The surface this binder covers is mostly helical, with a short adjoining loop, and it is rich in charged side chains. It belongs to a YdeI/OmpD-associated family protein from Actinomycetes, and the sequence shown may be a single domain of it.

Target: MRGRHLLGLSNANRQAAGVAIGDEVEVEVELDTQPRVVVEPPDFARALDDDPVARAAYDGLAYSRKREHVRAIESAKSPDTRRRRIEKAIATLRD

The binder is an antibody Fv with a heavy chain (HC) and a light chain (LC).

Starting design: VH: QVQLVQSGAEVKKPGASVKVSCKASGYTFTDDIMHWVRQAPGQGLEWMGYILPDTGDTNYHQNFKDRVTMTRDTSISTAYMELSRLRSDDTAVYYCARSSLGSREDDRLPPWGQGTTVTVSS VL: DIVMSQSPSSLSASVGDRVTITCKSSQSIEDDYDGINVLAWYQQKPGKSPKLLIYWGSNRESGVPDRFSGSGSGTDFTLTISSLQPEDFATYYCQQNHDDITFGQGTKLEIK

Structure prediction before any mutation:
Amino acid sequence: MRGRHLLGLSNANRQAAGVAIGDEVEVEVELDTQPRVVVEPPDFARALDDDPVARAAYDGLAYSRKREHVRAIESAKSPDTRRRRIEKAIATLRD
Amino acid sequence: QVQLVQSGAEVKKPGASVKVSCKASGYTFTDDIMHWVRQAPGQGLEWMGYILPDTGDTNYHQNFKDRVTMTRDTSISTAYMELSRLRSDDTAVYYCARSSLGSREDDRLPPWGQGTTVTVSS
Amino acid sequence: DIVMSQSPSSLSASVGDRVTITCKSSQSIEDDYDGINVLAWYQQKPGKSPKLLIYWGSNRESGVPDRFSGSGSGTDFTLTISSLQPEDFATYYCQQNHDDITFGQGTKLEIK
């Protein structure tokens, strides 16, 4: 599975495929009916679980916002930087 | 009160291996990163790699990747560094050090270990 | 690896002098996520392990005298000792940990 998504055959999806009215094209479509889920790195998940306020705030974030936190954490080039980015993410999530 | 206490000096022949221990006390051993650093006589500090004591995950500098193994025993709060296929230019003082960067106020820097002298000579 | 270049390599000074030691990184070590300059300064005396003086570019470690201060950002950093004491004659190292750790080559501070 190469990360392709199933596309619904709505009007918006016809535009994404580049199909005009009256055109006939052969396309491979997959409909993605699964909710988007951001996989939490285990160390970040533990930090969230240890802080109920931060956990609740994180769980309420949109998919793209969760992904931003995870990408920042996973892109750290040392474990010390990674740990510090996790602490920053937790602090940002608290009120 | 935070201490890193290392094993004693070692004399080895070329081609042998050495395993240095570093016992931690005064903090939760699995909460921090453990780094290993060496210093040849009259030379500067050379980072060798780290171990994450909670998972056992390691990362080694390219210069040591083929010869170093870092391990830990969480039941006795002890980290280990083993260097194999020793050469005379591996003669150095070997230190364990707790991470000094990326800490909050309450995540105080423990001292470096006292160092372990490894002498490699024929 | 991020190269850390210290200057000078050695320095002679008298008790009471003001001393500066510089450290330059081959690329920025200011973390773009939290703005922290991931630089530390260490003091090492012969036969002893290094002792942390300054972390995050300018934060003095607990128990370090206030005559030690750190400044700078990005790629250019300075350690200043405002009035040298006899116990300050040692070798000083900068270190970055934005990436995997690298150290400067050291600055040996000797009595004049």

Every structure and binding outcome here comes from computation, with no experiment behind it. Numbering runs sequentially along each chain. Binder residues carry HC or LC, and all others are the target's. Each variant is built on and compared with the incumbent, the best design so far.

Q: HC S103, in CDR-H3, only grazes the target's E87. Is predicted binding up, down, or flat after HC S103Y?

A: Up, and this variant becomes the incumbent. The tyrosine lies against R84 and E87, although LC I36 loses its contact with R84. The ring probably helps by covering the nonpolar stems of these long side chains.

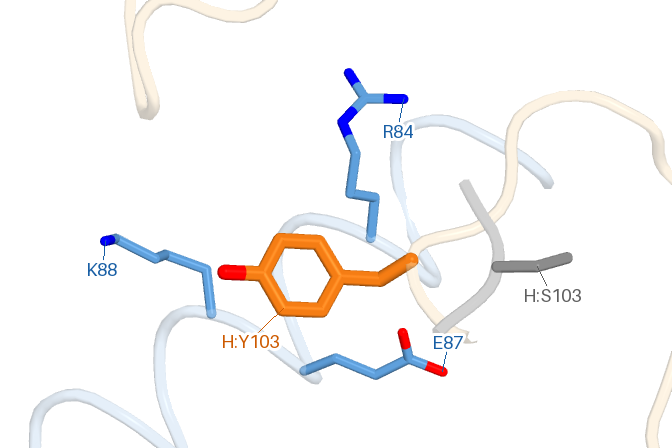
HC S103Y, with the old side chain gray, the new one orange, and target residues R84, E87 and K88 blue. Each close-up shows one of several predicted models, with close polar atoms joined by dashes; some don't hold up in repeat predictions, and the text doesn't count them.

Q: HC I33, in CDR-H1, rests against P79, D80 and R83. Would HC I33L be expected to bind better or worse than the incumbent?

A: Far worse. No reliable pose emerges, so new contacts cannot be read. Leucine is the same size as isoleucine, which suggests that shape matters here.

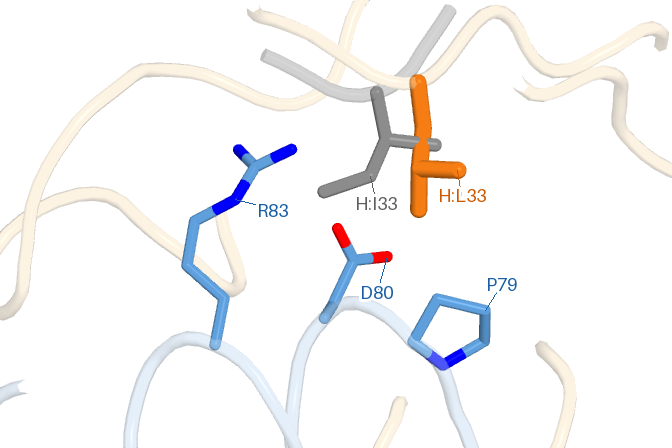
HC I33L beside target residues P79, D80 and R83.

Q: HC L101 brushes R84, and LC D100 brushes K77, S78 and P79. LC Y33, in CDR-L1, hydrogen-bonds to H69 and lies against A72, R85 and K88. Does HC L101N with LC Y33R/D100Y improve predicted binding?

A: No, it falls sharply, and the binder cannot be placed with confidence. An arginine near R85 and K88 may be repelled, but the three edits cannot be judged separately.

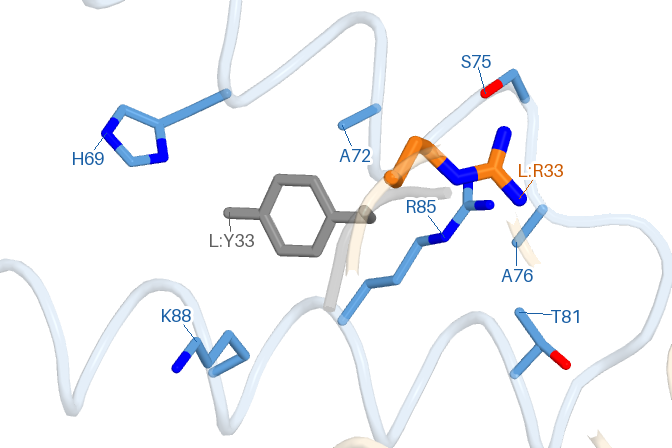
LC Y33R laid onto the earlier pose, with target residues including H69, A72, R85 and K88.

Q: LC N97, in CDR-L3, makes backbone hydrogen bonds to S78 and T81 and touches D80. Up, down, or flat: how does LC N97H affect modelled binding?

A: Far down, with no trustworthy pose. The larger ring may fit poorly where the chains approach so closely.

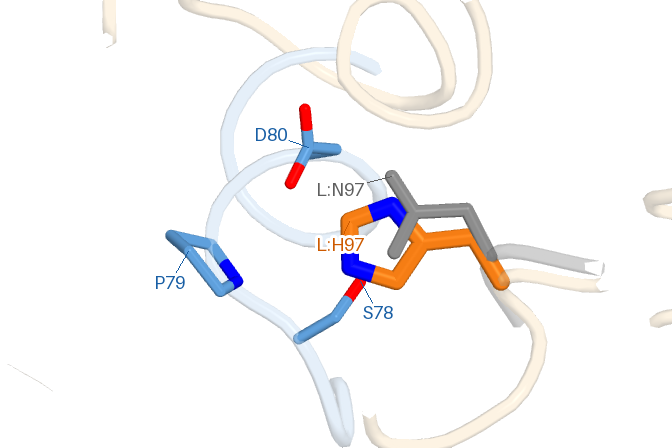
LC N97H laid onto the earlier pose, near target residues S78, P79 and D80.

Q: HC L109, in CDR-H3, has no lasting contact with the target. Could HC L109S boost predicted affinity?

A: Yes, it likely does, and the edit is carried forward. Serine makes no steady contact either, so the contacts do not explain the gain.

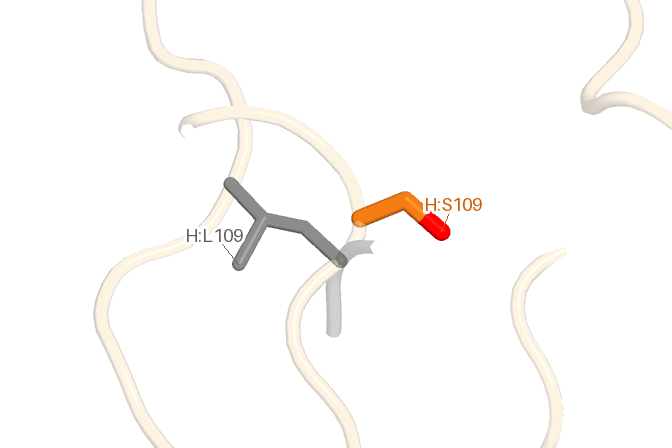
HC L109S, with no target residue close enough to draw.

Q: HC H35, in CDR-H1, hydrogen-bonds to D80. Is computed binding up, down, or flat after HC H35Y?

A: Down. Tyrosine still bonds to D80 and also presses against it, but HC L52 loses P79 and LC H98 loses its backbone bond to T81. The extra bulk probably disturbs its neighbors.

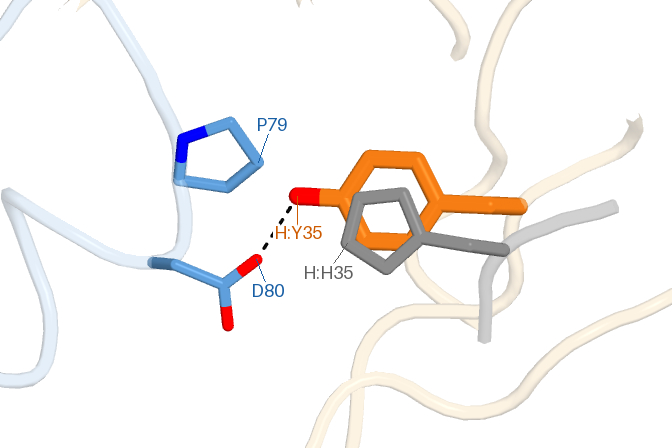
HC H35Y beside target residues P79 and D80.

Q: HC D57, in CDR-H2, makes no consistent target contact. Is HC D57N predicted to bind better or worse than the incumbent?

A: Neither; about the same, so the incumbent stays. Asparagine also has no steady partner, and the charge here seems to matter little.

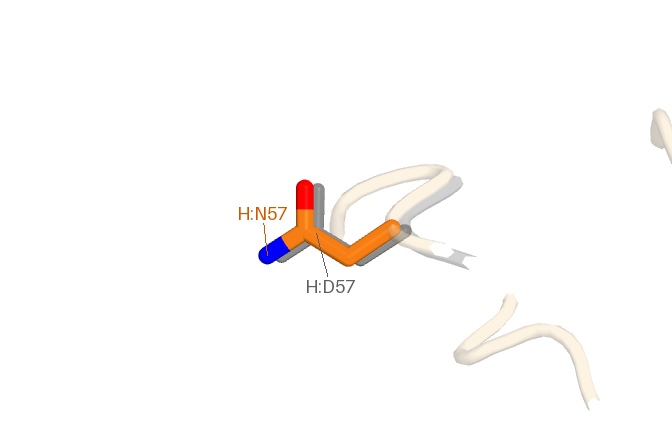
HC D57N, with no target residue near enough to show.

Q: LC V38, in CDR-L1, sits against R84. Does LC V38D strengthen modelled binding?

A: No, it is far weaker, and the pose is uncertain. An acid near arginine looks attractive, but burying its charge may cost more than any pairing returns.

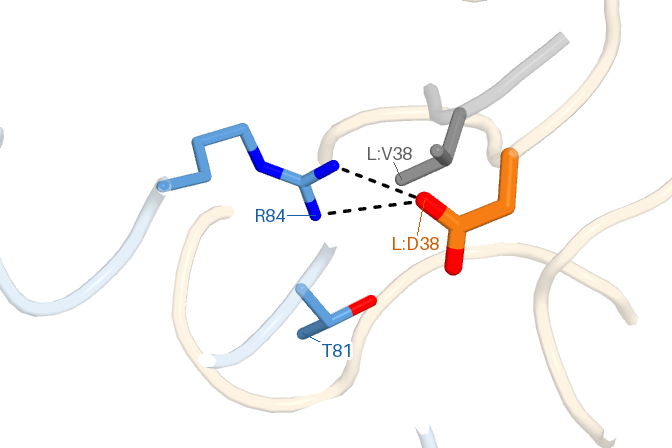
LC V38D beside target residues T81 and R84.

Q: HC S99, in CDR-H3, hydrogen-bonds to D80. Up, down, or flat: what does HC S99D do to predicted binding?

A: Far down. The new aspartate presses against D80, so a hydrogen bond probably gives way to repulsion between two acids.

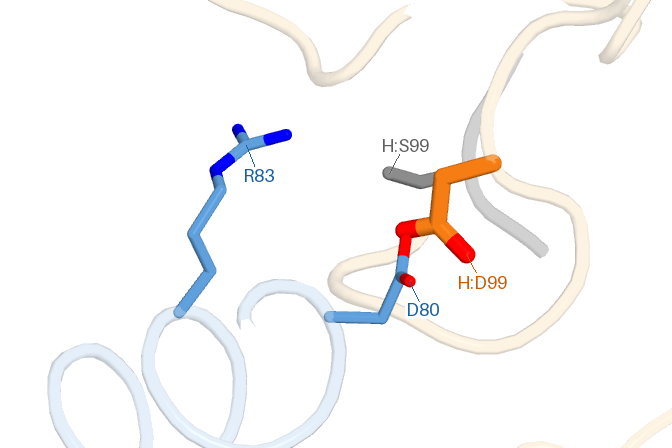
HC S99D beside target residues D80 and R83.

Q: LC N97 still touches D80 and makes backbone bonds to S78 and T81. Could LC N97H boost predicted affinity now that HC L109S is present?

A: No, it likely reduces it. This time histidine keeps the same contacts, which leaves the loss unexplained, but both backgrounds favor asparagine.

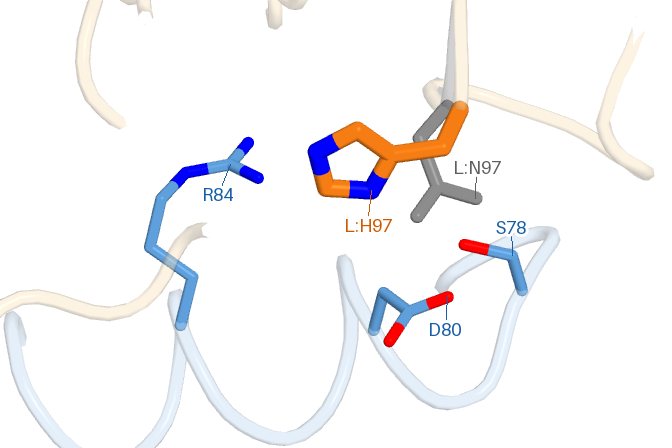
LC N97H beside target residues S78, D80 and R84.

Q: HC Y103 now lies against R84, E87 and K88, with a backbone hydrogen bond to E87. Is modelled binding up, down, or flat after HC Y103R?

A: Down. Arginine touches E87 and forms a salt bridge with it, but gives up the other contacts. One charge pair apparently cannot replace broader packing on this largely basic helix.

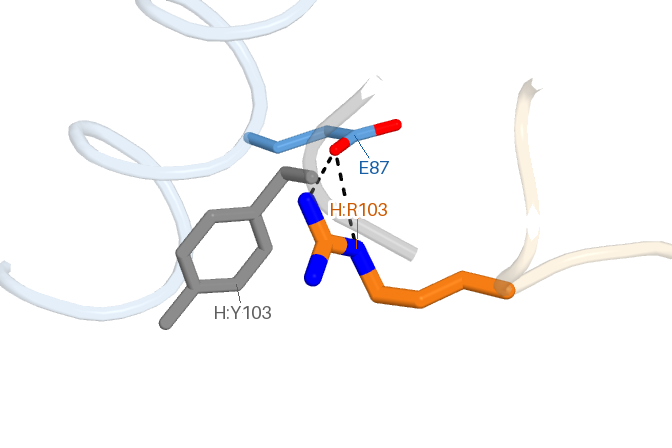
HC Y103R near target residue E87, with the old binder laid onto the new pose.

Q: Take the same tyrosine, spanning R84, E87 and K88. Would HC Y103V be expected to bind better or worse?

A: Neither; about the same, and tyrosine stays. Valine rests on R83 and E87, HC D54 replaces HC D32 in a salt bridge to R83, and LC H98 loses its backbone bond to T81. Taken with serine and arginine, this suggests that nonpolar packing matters more than a ring as such.

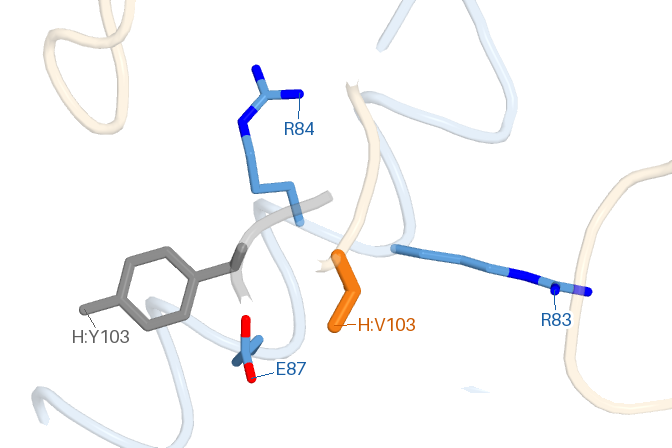
HC Y103V near target residues R83, R84 and E87, with the old binder laid onto the new pose.

Q: LC N37 has no steady target partner, LC V38 touches R84, and LC H98, in CDR-L3, makes backbone bonds to S78 and T81. Does LC N37Q/V38A/H98F improve computed binding?

A: Yes, it goes up, and all three edits enter the incumbent. LC F98 keeps both bonds and adds packing against T81, LC A38 only skims R84, and LC Q37 remains without a partner. The added packing may help, but no variant isolates it.

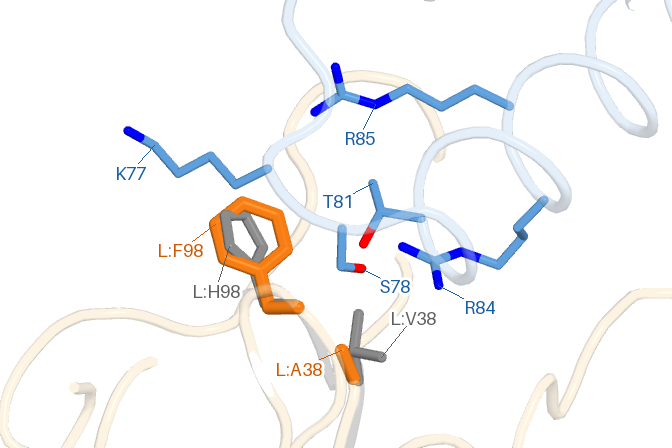
LC V38A/H98F with target residues K77, S78, T81, R84 and R85.

Q: LC D34, in CDR-L1, forms a salt bridge with R84 and touches K88. Up, down, or flat: how does LC D34E affect predicted binding?

A: Down. Glutamate keeps the bridge and lies against R84 and R85, but the pose shifts. LC Y33 gains packing against H69 and LC N97 bonds to R84, while LC D31 loses its bridge to R84 and LC N97 loses its contacts with S78 and D80. The longer acid probably keeps its partner at its neighbors' expense.

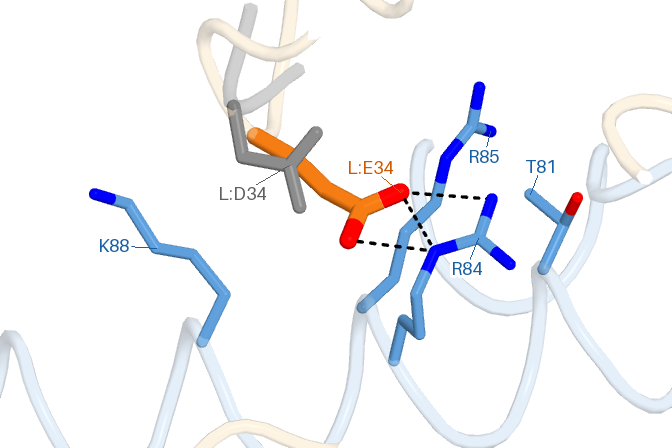
LC D34E beside target residues T81, R84, R85 and K88.

Q: HC D32 in CDR-H1 forms a salt bridge with R83, HC L52 in CDR-H2 rests on P79, and HC G102 in CDR-H3 grazes E87. Could HC D32S/L52F/G102A boost predicted affinity?

A: No, it likely reduces it greatly. The serine and phenylalanine hold no steady contact, and the alanine just reaches R83. In the shifted pose LC D100 gains a backbone bond to K77, but the losses include the bond from HC H35 to D80. Giving up contacts with both R83 and P79 may be responsible, though no single edit can be blamed.

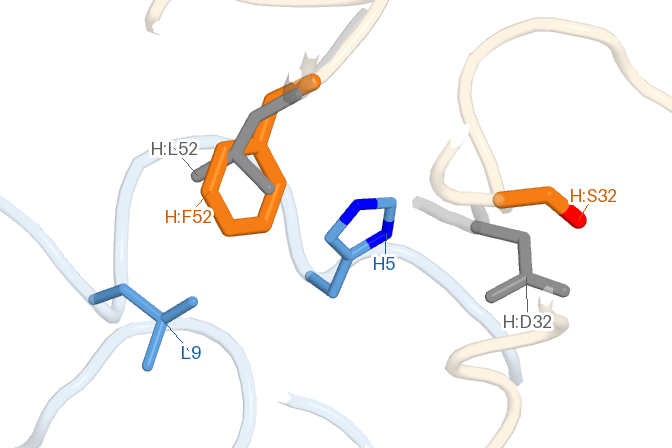
HC D32S/L52F with target residues H5 and L9, the old binder laid onto the new pose.

Q: Return to LC D34, paired with R84 and touching K88. Is computed binding up, down, or flat after LC D34Q?

A: Far down. Glutamine touches K88 and hydrogen-bonds to T92, but the salt bridge is gone. LC N97 gains bonds to R84, while HC Y103 loses R84 and HC D107 loses its bridge to R83. Together with glutamate, this suggests that both charge and short reach matter.

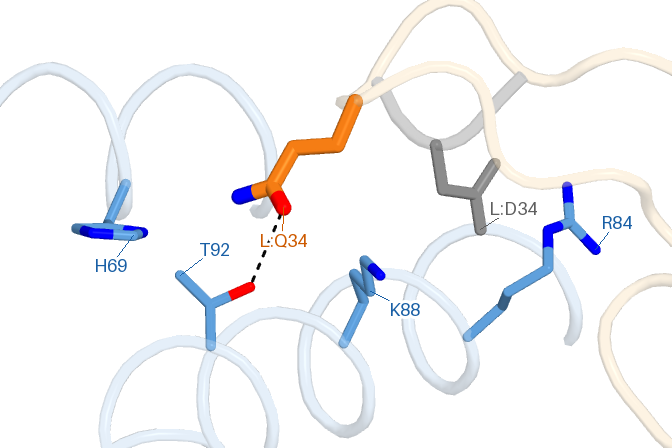
LC D34Q beside target residues H69, R84, K88 and T92.

Q: In the incumbent, HC I33 rests against P79 and D80. Is HC I33M predicted to bind better or worse?

A: Far worse. Methionine keeps only P79, while HC H35 loses its bond to D80, HC L52 loses P79 and HC Y103 loses K88. Since leucine also fares badly, isoleucine's branch near the backbone may be what fits.

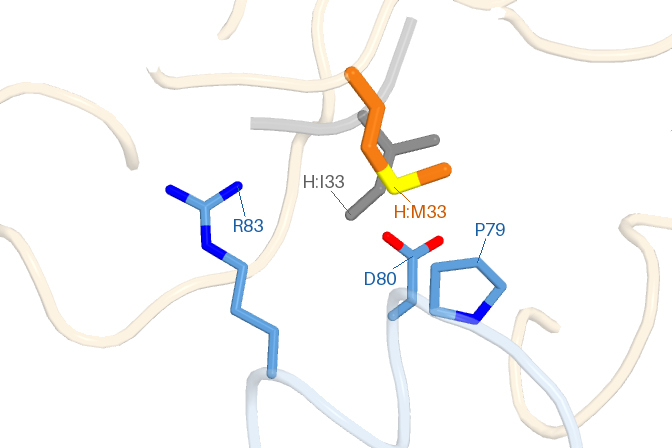
HC I33M beside target residues P79, D80 and R83.

Q: HC Y50 lies against P79, and LC I36 against R84. HC D107 forms a salt bridge with R83 but sits near the like-charged E87. Does HC Y50P/D107P with LC I36E improve modelled binding?

A: No, it drops steeply. HC P50 and LC E36 only graze the former partners, HC P107 has none, and LC F98 loses its S78 bond and T81 packing. The prolines may distort the backbone, but their effect cannot be separated from the new acid's.

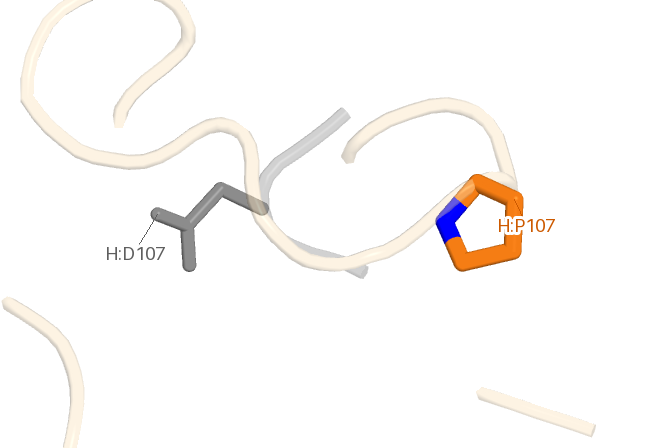
HC D107P, with the old binder laid onto the new pose and no target residue close enough to draw.

The best design overall carries HC S103Y/L109S and LC N37Q/V38A/H98F. It is predicted to bind far better than the start, and its interface is modelled with confidence.

Final design: VH: QVQLVQSGAEVKKPGASVKVSCKASGYTFTDDIMHWVRQAPGQGLEWMGYILPDTGDTNYHQNFKDRVTMTRDTSISTAYMELSRLRSDDTAVYYCARSSLGYREDDRSPPWGQGTTVTVSS VL: DIVMSQSPSSLSASVGDRVTITCKSSQSIEDDYDGIQALAWYQQKPGKSPKLLIYWGSNRESGVPDRFSGSGSGTDFTLTISSLQPEDFATYYCQQNFDDITFGQGTKLEIK

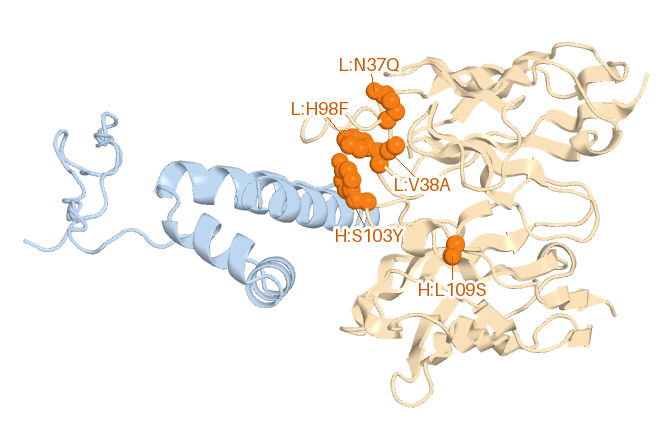
The whole final complex, with the target pale blue, the binder pale orange, and side chains that differ from the start as orange spheres.

What, then, does this target want? Around P79 and D80, the predictions favor a close fit: isoleucine at HC 33, with compact hydrogen-bond partners at HC H35 and HC S99. HC Y50 and HC L52 also cover P79, though they are edited only in combinations. Along S78 and T81, the favored design makes backbone bonds through LC N97 and LC F98.

On the basic helix, the predictions favor well-placed acids beside nonpolar packing. The clearest cases are aspartate at LC 34, facing R84, and tyrosine or valine at HC 103. LC D31, HC D32 and HC D107 supply further salt bridges, and LC Y33 reaches from H69 to K88, but none is tested alone. Serine is favored over leucine at HC 109 without any steady contact.

The predictions argue against an acid at HC 99 or LC 38, extra bulk at HC 35 or LC 97, and arginine at HC 103. They also disfavor edits as mild-looking as HC I33L and LC D34E, so matching this surface appears to take the proper shape as well as the proper charge.